# Tuning a nanobody against a nucleotidyl transferase domain

The target is a polymerase nucleotidyl transferase domain-containing protein from the Cyanobacteriota/Melainabacteria group.

Target sequence: MPKSKKIYSIEDIKNIIHSHEAVLQDKYKTVKFYLFGSYARGEQTAKSDIDLLVELEESISMFKFLDLEEDLEKIFGKKIDLGTPDSLKPYIKDSILKESITL

Starting nanobody, numbered sequentially like the target: QVQLQESGGGTVQPGGSLKLSCSAAPELASRFKTVGWFRQAPGQEREFVAGIYRKFPVTYYADSVKGRFTISRDNAMNAVYLQMNSVKAEDTAVYYCAAALVYLAEFRPEDFLYWGQGTQVTVSS

In silico complex, binder last:
């Protein structure tokens, strides 16, 4: 599948996540996604990664987490930088979540 | 196989400075989300020195090096650096860079997937 050169809007990202939400929840136990980084600040370019945090219902293996990231890359046709809030140092977690956009 | 490469080690006088570098092939480095420096002195366990995240403007340091060492990176995380200032005899160790494909809340050695071979730093008068 060719990689997208489109510069997504925040609304594009919301719609794409919502359209795949049931499958992602079933496969990976995803609860909620947050957008941060250049896309959340409106500074994204065609080369920008889409920076996401995902809240999970329960811990999943590192391998399954990397599969989730890869599936998201296929869905968007762009590089995804995926993390979870719990994988960040506490003061960074609070700062990033406060400034993130809930999807 | 060695997938991270440290450089810049050597002998330095107490109070002096040294800069270490850690690099990987761009395709591999683009996947790193956490990079850390660790060190191991003879007869001791490997200990955390400094860490940096790919997408967050955050650095973290062991108490023993705060204010003296600085970790930094280039924009693509192809290279990560450790600037060692005001070095002490206790800084003598083999220094390792290590990387993970996920963000880590705790910088434990067992959570890092990729390791370099190490570079010796010796602080002597």

Every structure here, and every verdict on whether binding rises, falls or holds, is computed rather than measured.

## CDR1 and CDR2

Problem: The binder's S30 only grazes target K79. I need a binder predicted to be at least as good as the running best, for now the starting design. Does S30D clear that bar?

Solution: Yes, it matches it. D30 forms a salt bridge with K79 and a hydrogen bond through its backbone. The gain may be offset by the cost of stripping water from both charges. The running best stays, as it does after any tie.

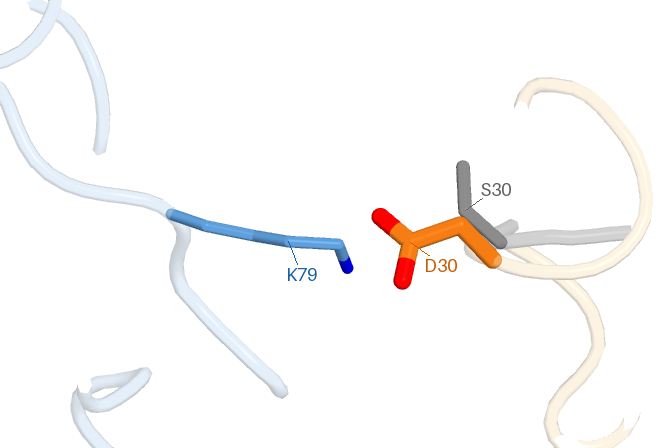
S30D beside target K79, with the old side chain in gray, the new one in orange and the target in blue. Each close-up shows one of several predicted models, with close polar atoms joined by dashes; the text follows the consensus of the predictions, so the two can differ.

Problem: The binder's R31 brushes target K79, Y53 rests on L88, F56 nestles among F36, L88, I92 and I96, and V102 touches F65. How would R31D, Y53D, F56M and V102M together change the predicted interaction?

Solution: They likely wouldn't change it. D31 and D53 pair with target K79 and K89, and M102 adds M62. However, M56 no longer reaches I96, and the binder's Y103 loses L88. Gains and losses may cancel.

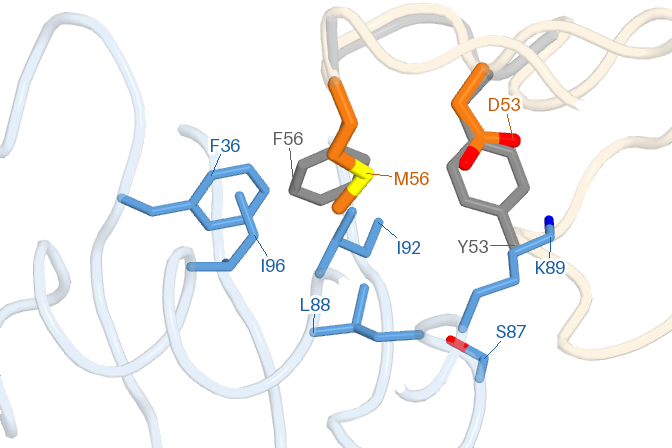
F56M and Y53D with target F36, L88, K89, I92 and I96.

## CDR3 and its neighbors

Problem: The binder's Y60 and F107 both lean on target K89, while Y103 hydrogen-bonds to D81 and lies against D81 and L88. True or false: combining Y60R, Y103D and F107V strengthens predicted binding.

Solution: False; it gets much weaker, and the mutant finds no reliable position on the target. Three aromatic rings disappear, while arginine risks repelling target K89 and aspartate risks repelling D81. Any of these could contribute.

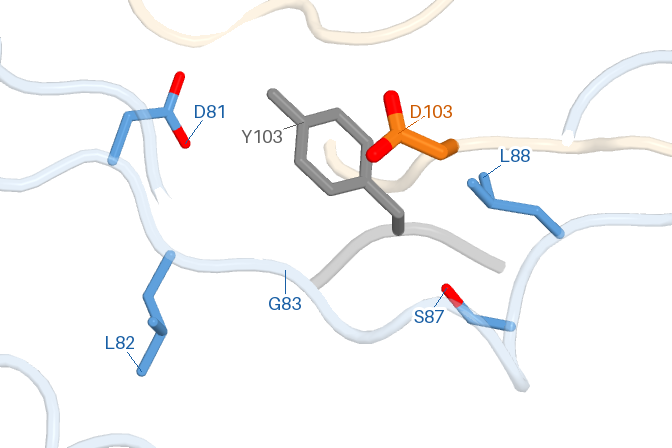
Y103D with target D81, L82, G83, S87 and L88.

Problem: The binder's Y53, V58, L101 and L113 touch target L88, I92, L66 and M62, respectively. Is the mutant with Y53L, V58D, L101R and L113N a predicted upgrade over the running best?

Solution: No, it's a sideways move. D58 and R101 keep the old partners, L53 has no lasting contact, and N113 only skims M62. The binder's A105 and F107 also let go of target K89. These contacts seem negotiable, at least in this combination.

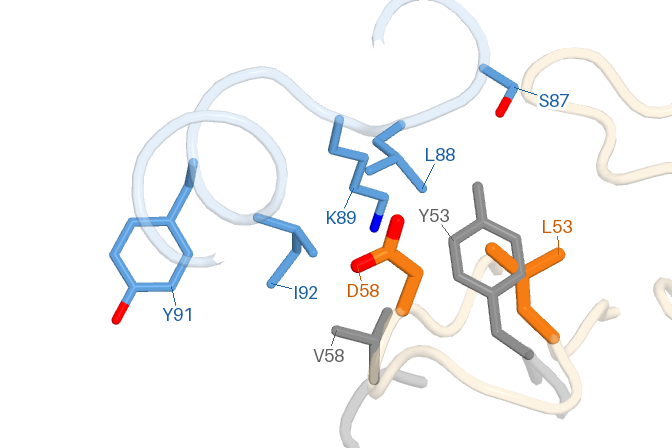
Y53L and V58D near target L88, K89, Y91 and I92.

Problem: The binder's K33 forms a salt bridge with target E69, lies against D81 and hydrogen-bonds to the L82 backbone. Y103 engages D81 and L88, L104 grazes S87, and L113 touches M62. Does a mutant with K33Q, Y103K, L104R and L113W at least equal the running best in the prediction?

Solution: No, it falls far short, with no convincing bound arrangement. Changing both K33 and Y103 plausibly disrupts the network around target D81, though four simultaneous mutations leave the cause open.

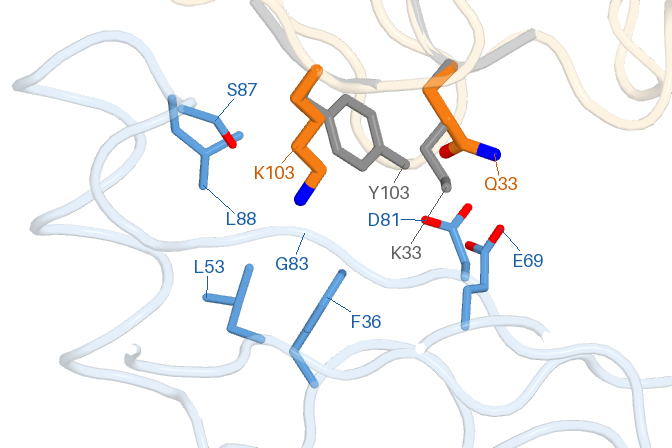
Y103K and K33Q, laid onto the earlier design's pose, with target E69, D81, G83 and L88.

Problem: The binder's Y60 and F107 contact target K89, and L101 contacts L66. How would Y60R, L101I and F107L alter modelled binding?

Solution: They would weaken it, and the mutant's placement becomes uncertain. Aromatic rings make good surfaces for a lysine's long side chain, so removing both beside target K89 may hurt. So might the added positive charge or the branched isoleucine.

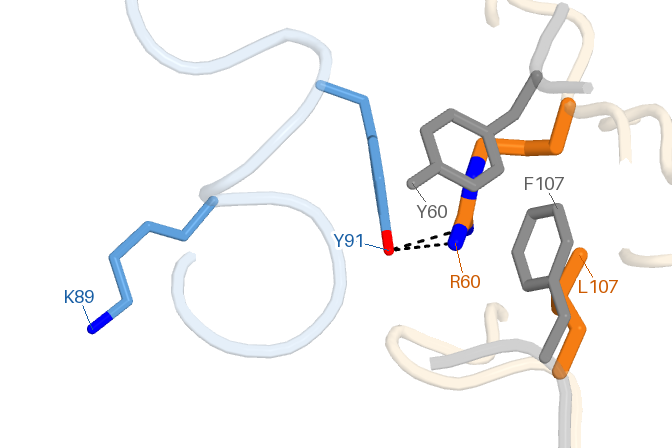
Y60R and F107L near target K89 and Y91.

Problem: The binder's S30 skims target K79, F56 sits among F36, L88, I92 and I96, and Y103 engages D81 and L88. True or false: S30W, F56L and Y103T together improve predicted binding.

Solution: False; it drops sharply, and no trustworthy complex emerges. Two well-connected rings give way to smaller side chains, which may leave gaps, although the bulky W30 could also be responsible.

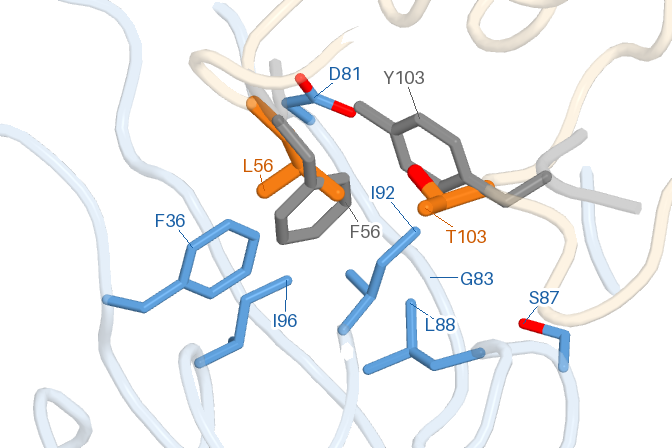
Y103T and F56L with target F36, D81, L88, I92 and I96.

## Around target E69 and I92

Problem: The binder's K33 links target E69, D81 and the L82 backbone. Is K33E alone a predicted upgrade?

Solution: No, it's a large downgrade, with no dependable bound position. Glutamate cannot replace lysine's positive charge or donate its hydrogen bond, and it probably repels the two target acids as well.

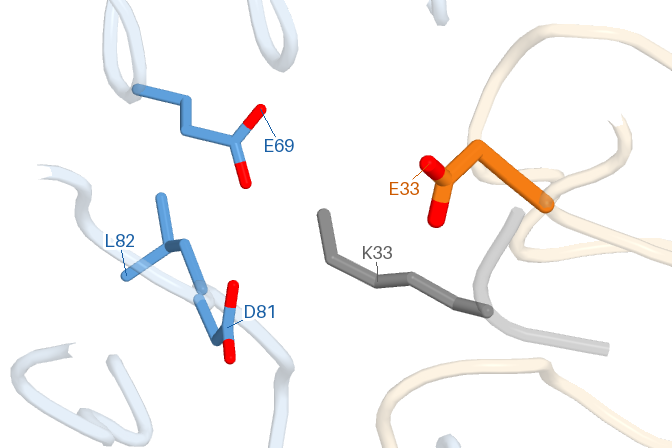
K33E with target E69, D81 and L82.

Problem: Starting again from the binder's K33 and its contacts with target E69, D81 and L82, I need predicted binding at least as good as the running best. Does K33W deliver?

Solution: No, it misses by a wide margin, and the model cannot place it with confidence. Tryptophan is uncharged, so repulsion cannot be the whole story at this position. Losing lysine's charge is a likely common cause, with bulk a possible extra burden.

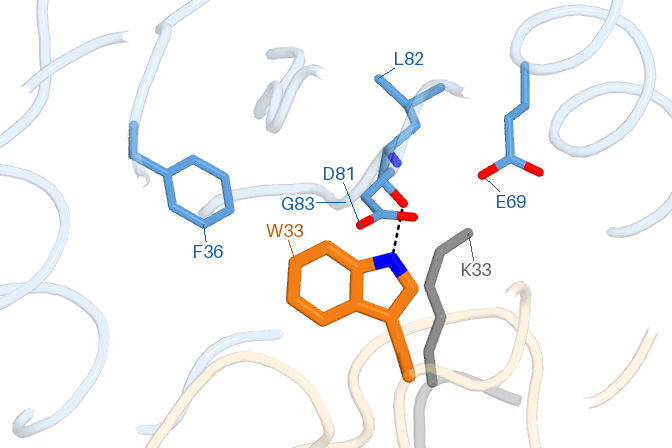
K33W with target F36, E69, D81, L82 and G83.

Problem: The binder's V58 rests against target I92. How would V58D change the predicted interaction?

Solution: It likely wouldn't change it. D58 still touches I92, while the binder's L113 loses target M62. Tolerance of a charge suggests that position 58 is partly exposed to water. The starting design remains the running best.

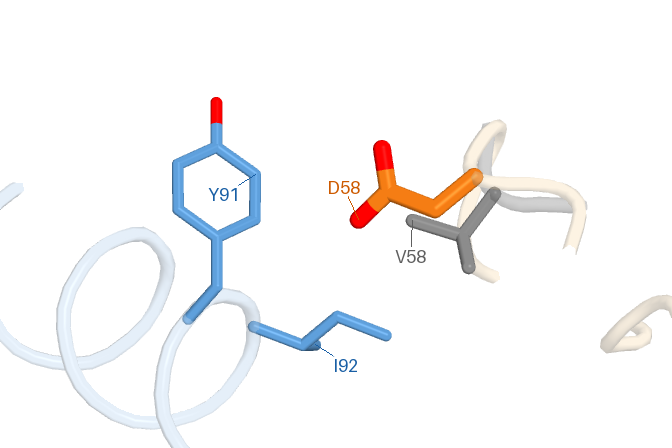
V58D beside target Y91 and I92.

Problem: The binder's S30 grazes target K79, V58 touches I92, and L101 touches L66. True or false: combining S30D, V58D and L101R strengthens predicted binding.

Solution: True, binding improves, and all three carry into the new running best. D30 forms a salt bridge and a backbone hydrogen bond with target K79, D58 touches Y91 and I92, and R101 keeps L66. The binder's R31 also gains a salt bridge with target E73. S30D and V58D were each neutral alone, and L101R appeared in a neutral mutant, so the benefit may depend on the combination.

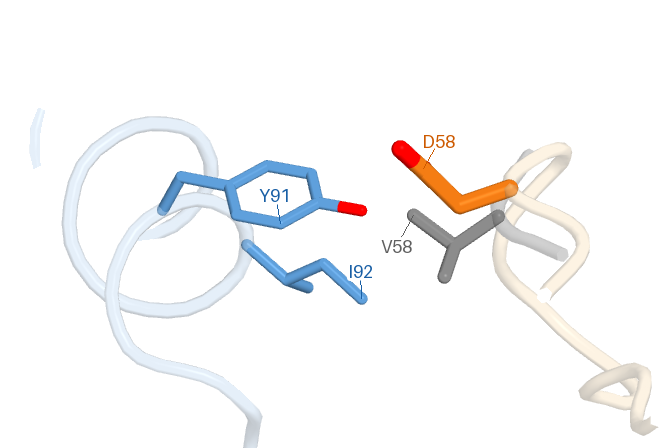
V58D in the triple mutant, with target Y91 and I92.

## Around target D81 and S87

Problem: The binder's Y53 now touches target I92, Y60 touches K89 and I92, Y103 engages D81 and L88, and F107 meets K89. Is the mutant with Y53D, Y60Q, Y103N and F107D a predicted upgrade?

Solution: No, it's a steep downgrade, with no credible docking arrangement. Replacing four rings with smaller polar groups probably removes too much contact surface, but their separate effects are unknown.

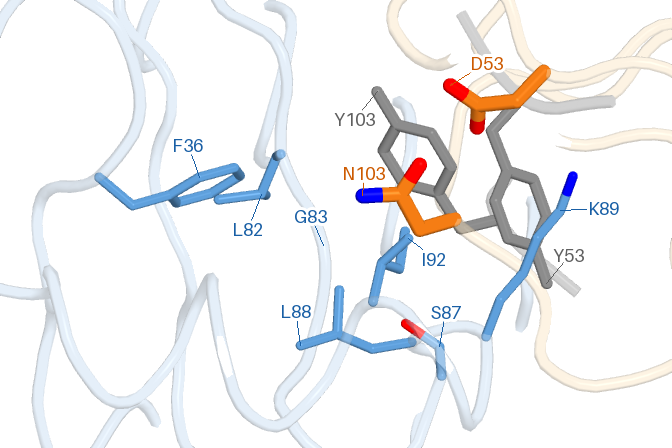
Y103N and Y53D with target L82, G83, L88, K89 and I92.

Problem: The binder's K33 still contacts target E69, D81 and the L82 backbone. Does K33Q by itself keep predicted binding at or above the running best?

Solution: No, it falls well below, and its bound position is unresolved. Glutamine is flexible and can donate hydrogen bonds, yet it fares badly, like glutamate and tryptophan. All three lack the positive charge that seems essential here.

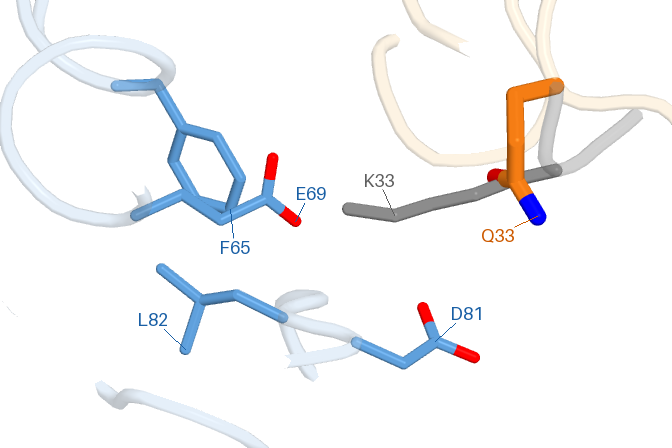
K33Q with target F65, E69, D81 and L82.

Problem: The binder's F32 and A100 have no consistent target contact, and Y53 touches target I92. A105 lies against S87 and hydrogen-bonds through its backbone to S87 and K89. What would F32L, Y53K, A100S and A105K do to predicted binding?

Solution: They would strengthen it, and all four join the running best. K53 hydrogen-bonds to the target's S87 backbone, and K105 trades the old contacts for a salt bridge with D86. S100 grazes M62, while L32 stays out of contact. The binder's T59 gains a backbone hydrogen bond to target K89 and V102 adds M62 and L66, although Y103 loses L88. The loops may be settling into a better fit, but no single mutation can take the credit.

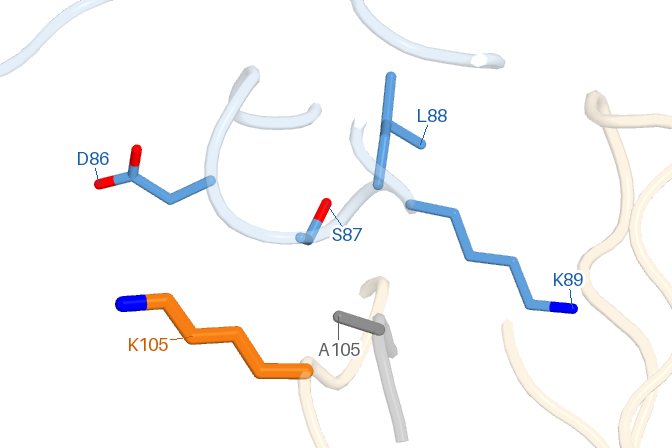
A105K with target D86, S87, L88 and K89.

Problem: The binder's Y103 hydrogen-bonds to target D81 and now lies along D81, L82 and G83. True or false: Y103H strengthens predicted binding.

Solution: False; it gets much weaker. H103 keeps the hydrogen bond but loses the close packing, and the binder's K33 loses its bond to the target's L82 backbone. Tyrosine's larger ring appears to matter, consistent with the poor results of mutants carrying aspartate, lysine, threonine or asparagine here.

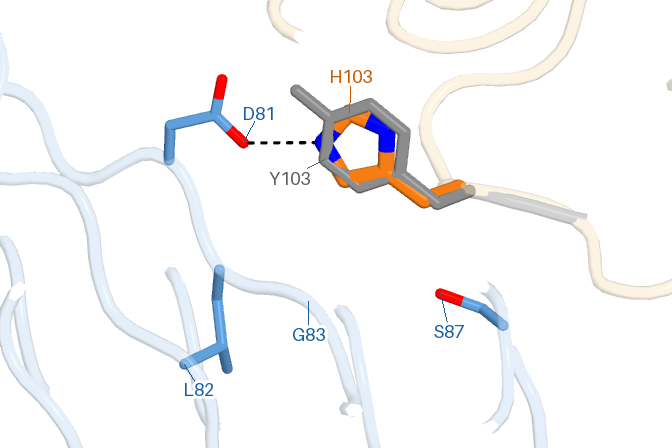
Y103H with target D81, L82, G83 and S87.

## The flanks of CDR1 and CDR3

Problem: The binder's D30 hydrogen-bonds through its backbone to target K79, K53 bonds to the S87 backbone, R101 touches L66, and K105 pairs with D86. Do D30S, K53H, R101L and K105L add up to a predicted upgrade?

Solution: No, it's a downgrade. L101 keeps L66, but S30, H53 and L105 only skim the target. The binder's R31 also loses target E73 and K79. K55 gains a salt bridge with target D81, apparently too little to offset these losses.

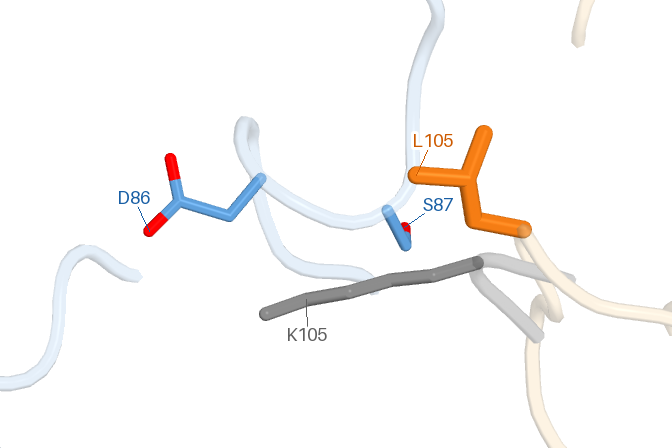
K105L beside target D86 and S87.

Problem: The binder's R31 forms a salt bridge with target E73 and rests against K79, but sits near the like charge of K3. Is R31S predicted to do at least as well as the running best?

Solution: No, it falls short. S31 makes no stable contact, and the binder's K33 loses its bond to target L82, although K55 gains a salt bridge with D81. Pairing with E73 seems worth the proximity to K3. The earlier mutant carrying R31D may have coped because aspartate found its own partner in K79.

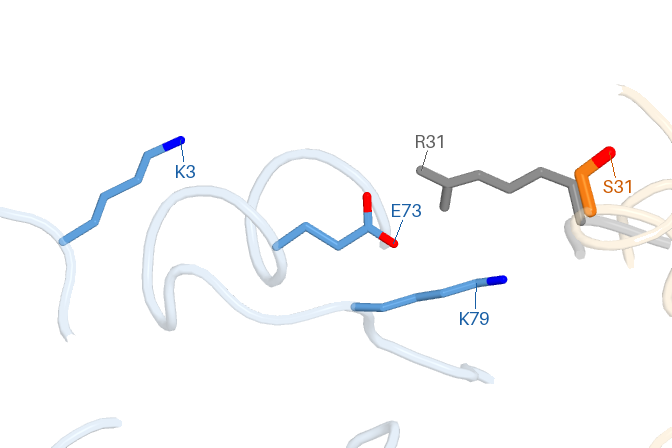
R31S with target K3, E73 and K79.

Problem: The binder's L113 lies against target M62. How would L113I affect the modelled interaction?

Solution: It likely wouldn't affect it. I113 keeps the contact, as might be expected of a similarly sized hydrophobic side chain. Leucine stays in the running best.

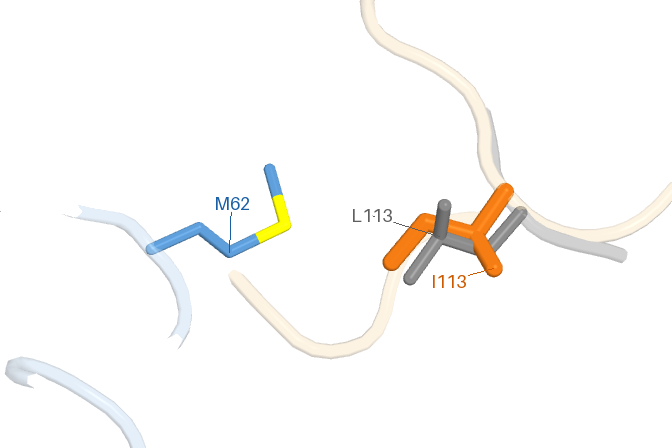
L113I beside target M62.

Problem: The binder's R108, in CDR3, makes no sustained contact with the target. True or false: R108P strengthens predicted binding.

Solution: True, binding improves, and the mutation is kept. P108 has no sustained contact either, so contacts do not explain the gain. Proline may stiffen the loop in a useful shape.

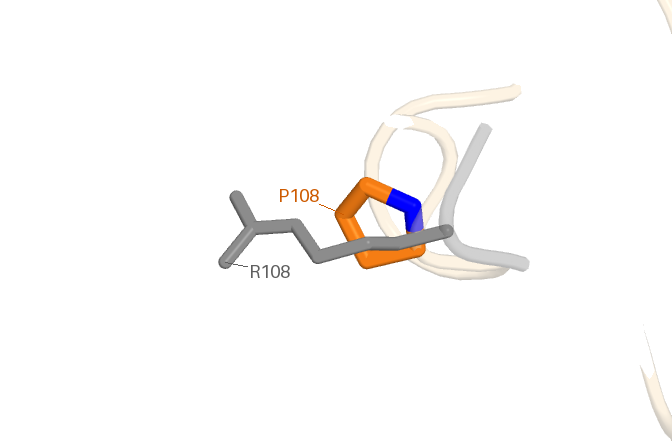
R108P, with no target residue close enough to be drawn.

## The whole interface

The best design overall carries S30D, F32L, Y53K, V58D, A100S, L101R, A105K and R108P. It is predicted to bind far better than the start, with moderate confidence in the modelled interface.

Final sequence: QVQLQESGGGTVQPGGSLKLSCSAAPELADRLKTVGWFRQAPGQEREFVAGIKRKFPDTYYADSVKGRFTISRDNAMNAVYLQMNSVKAEDTAVYYCAASRVYLKEFPPEDFLYWGQGTQVTVSS

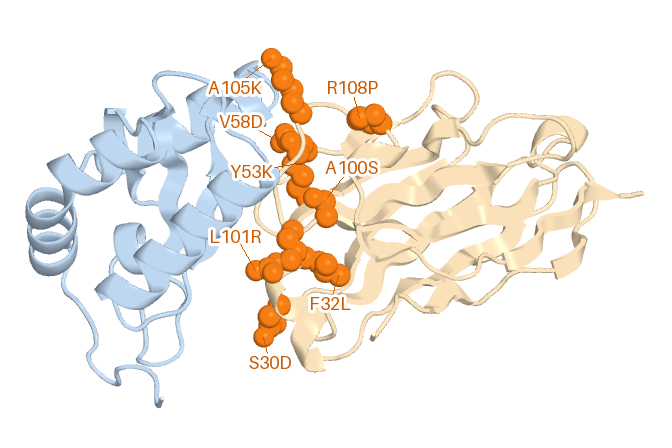
The final complex, with the target in pale blue, the binder in pale orange and side chains that differ from the start as orange spheres.

The predictions most clearly favor lysine at binder position 33, meeting target E69, D81 and the L82 backbone, and tyrosine at 103, covering target D81 through G83. They also favor R31 opposite target E73. The binder's R54 and K55 extend the positive charge toward target D49, D51 and D81, though neither was mutated.

Hydrophobic contacts complete the modelled interface. The binder's F56 meets target F36, L88 and I96, while V102 and L113 cover the helix bearing M62. Position 113 also accepts isoleucine, and proline is favored at 108.

The binder's D30, K53, D58 and R101 are supported only as parts of combinations. The same holds for K105, whose salt bridge to target D86 is not among the final model's contacts.

The predictions argue against removing the positive charge at 33, shrinking the ring at 103, trimming R31 to serine, or using mutants that replace both Y60 and F107. They favor preserving the lysine and tyrosine around target D81 and making adjustments in the surrounding loops.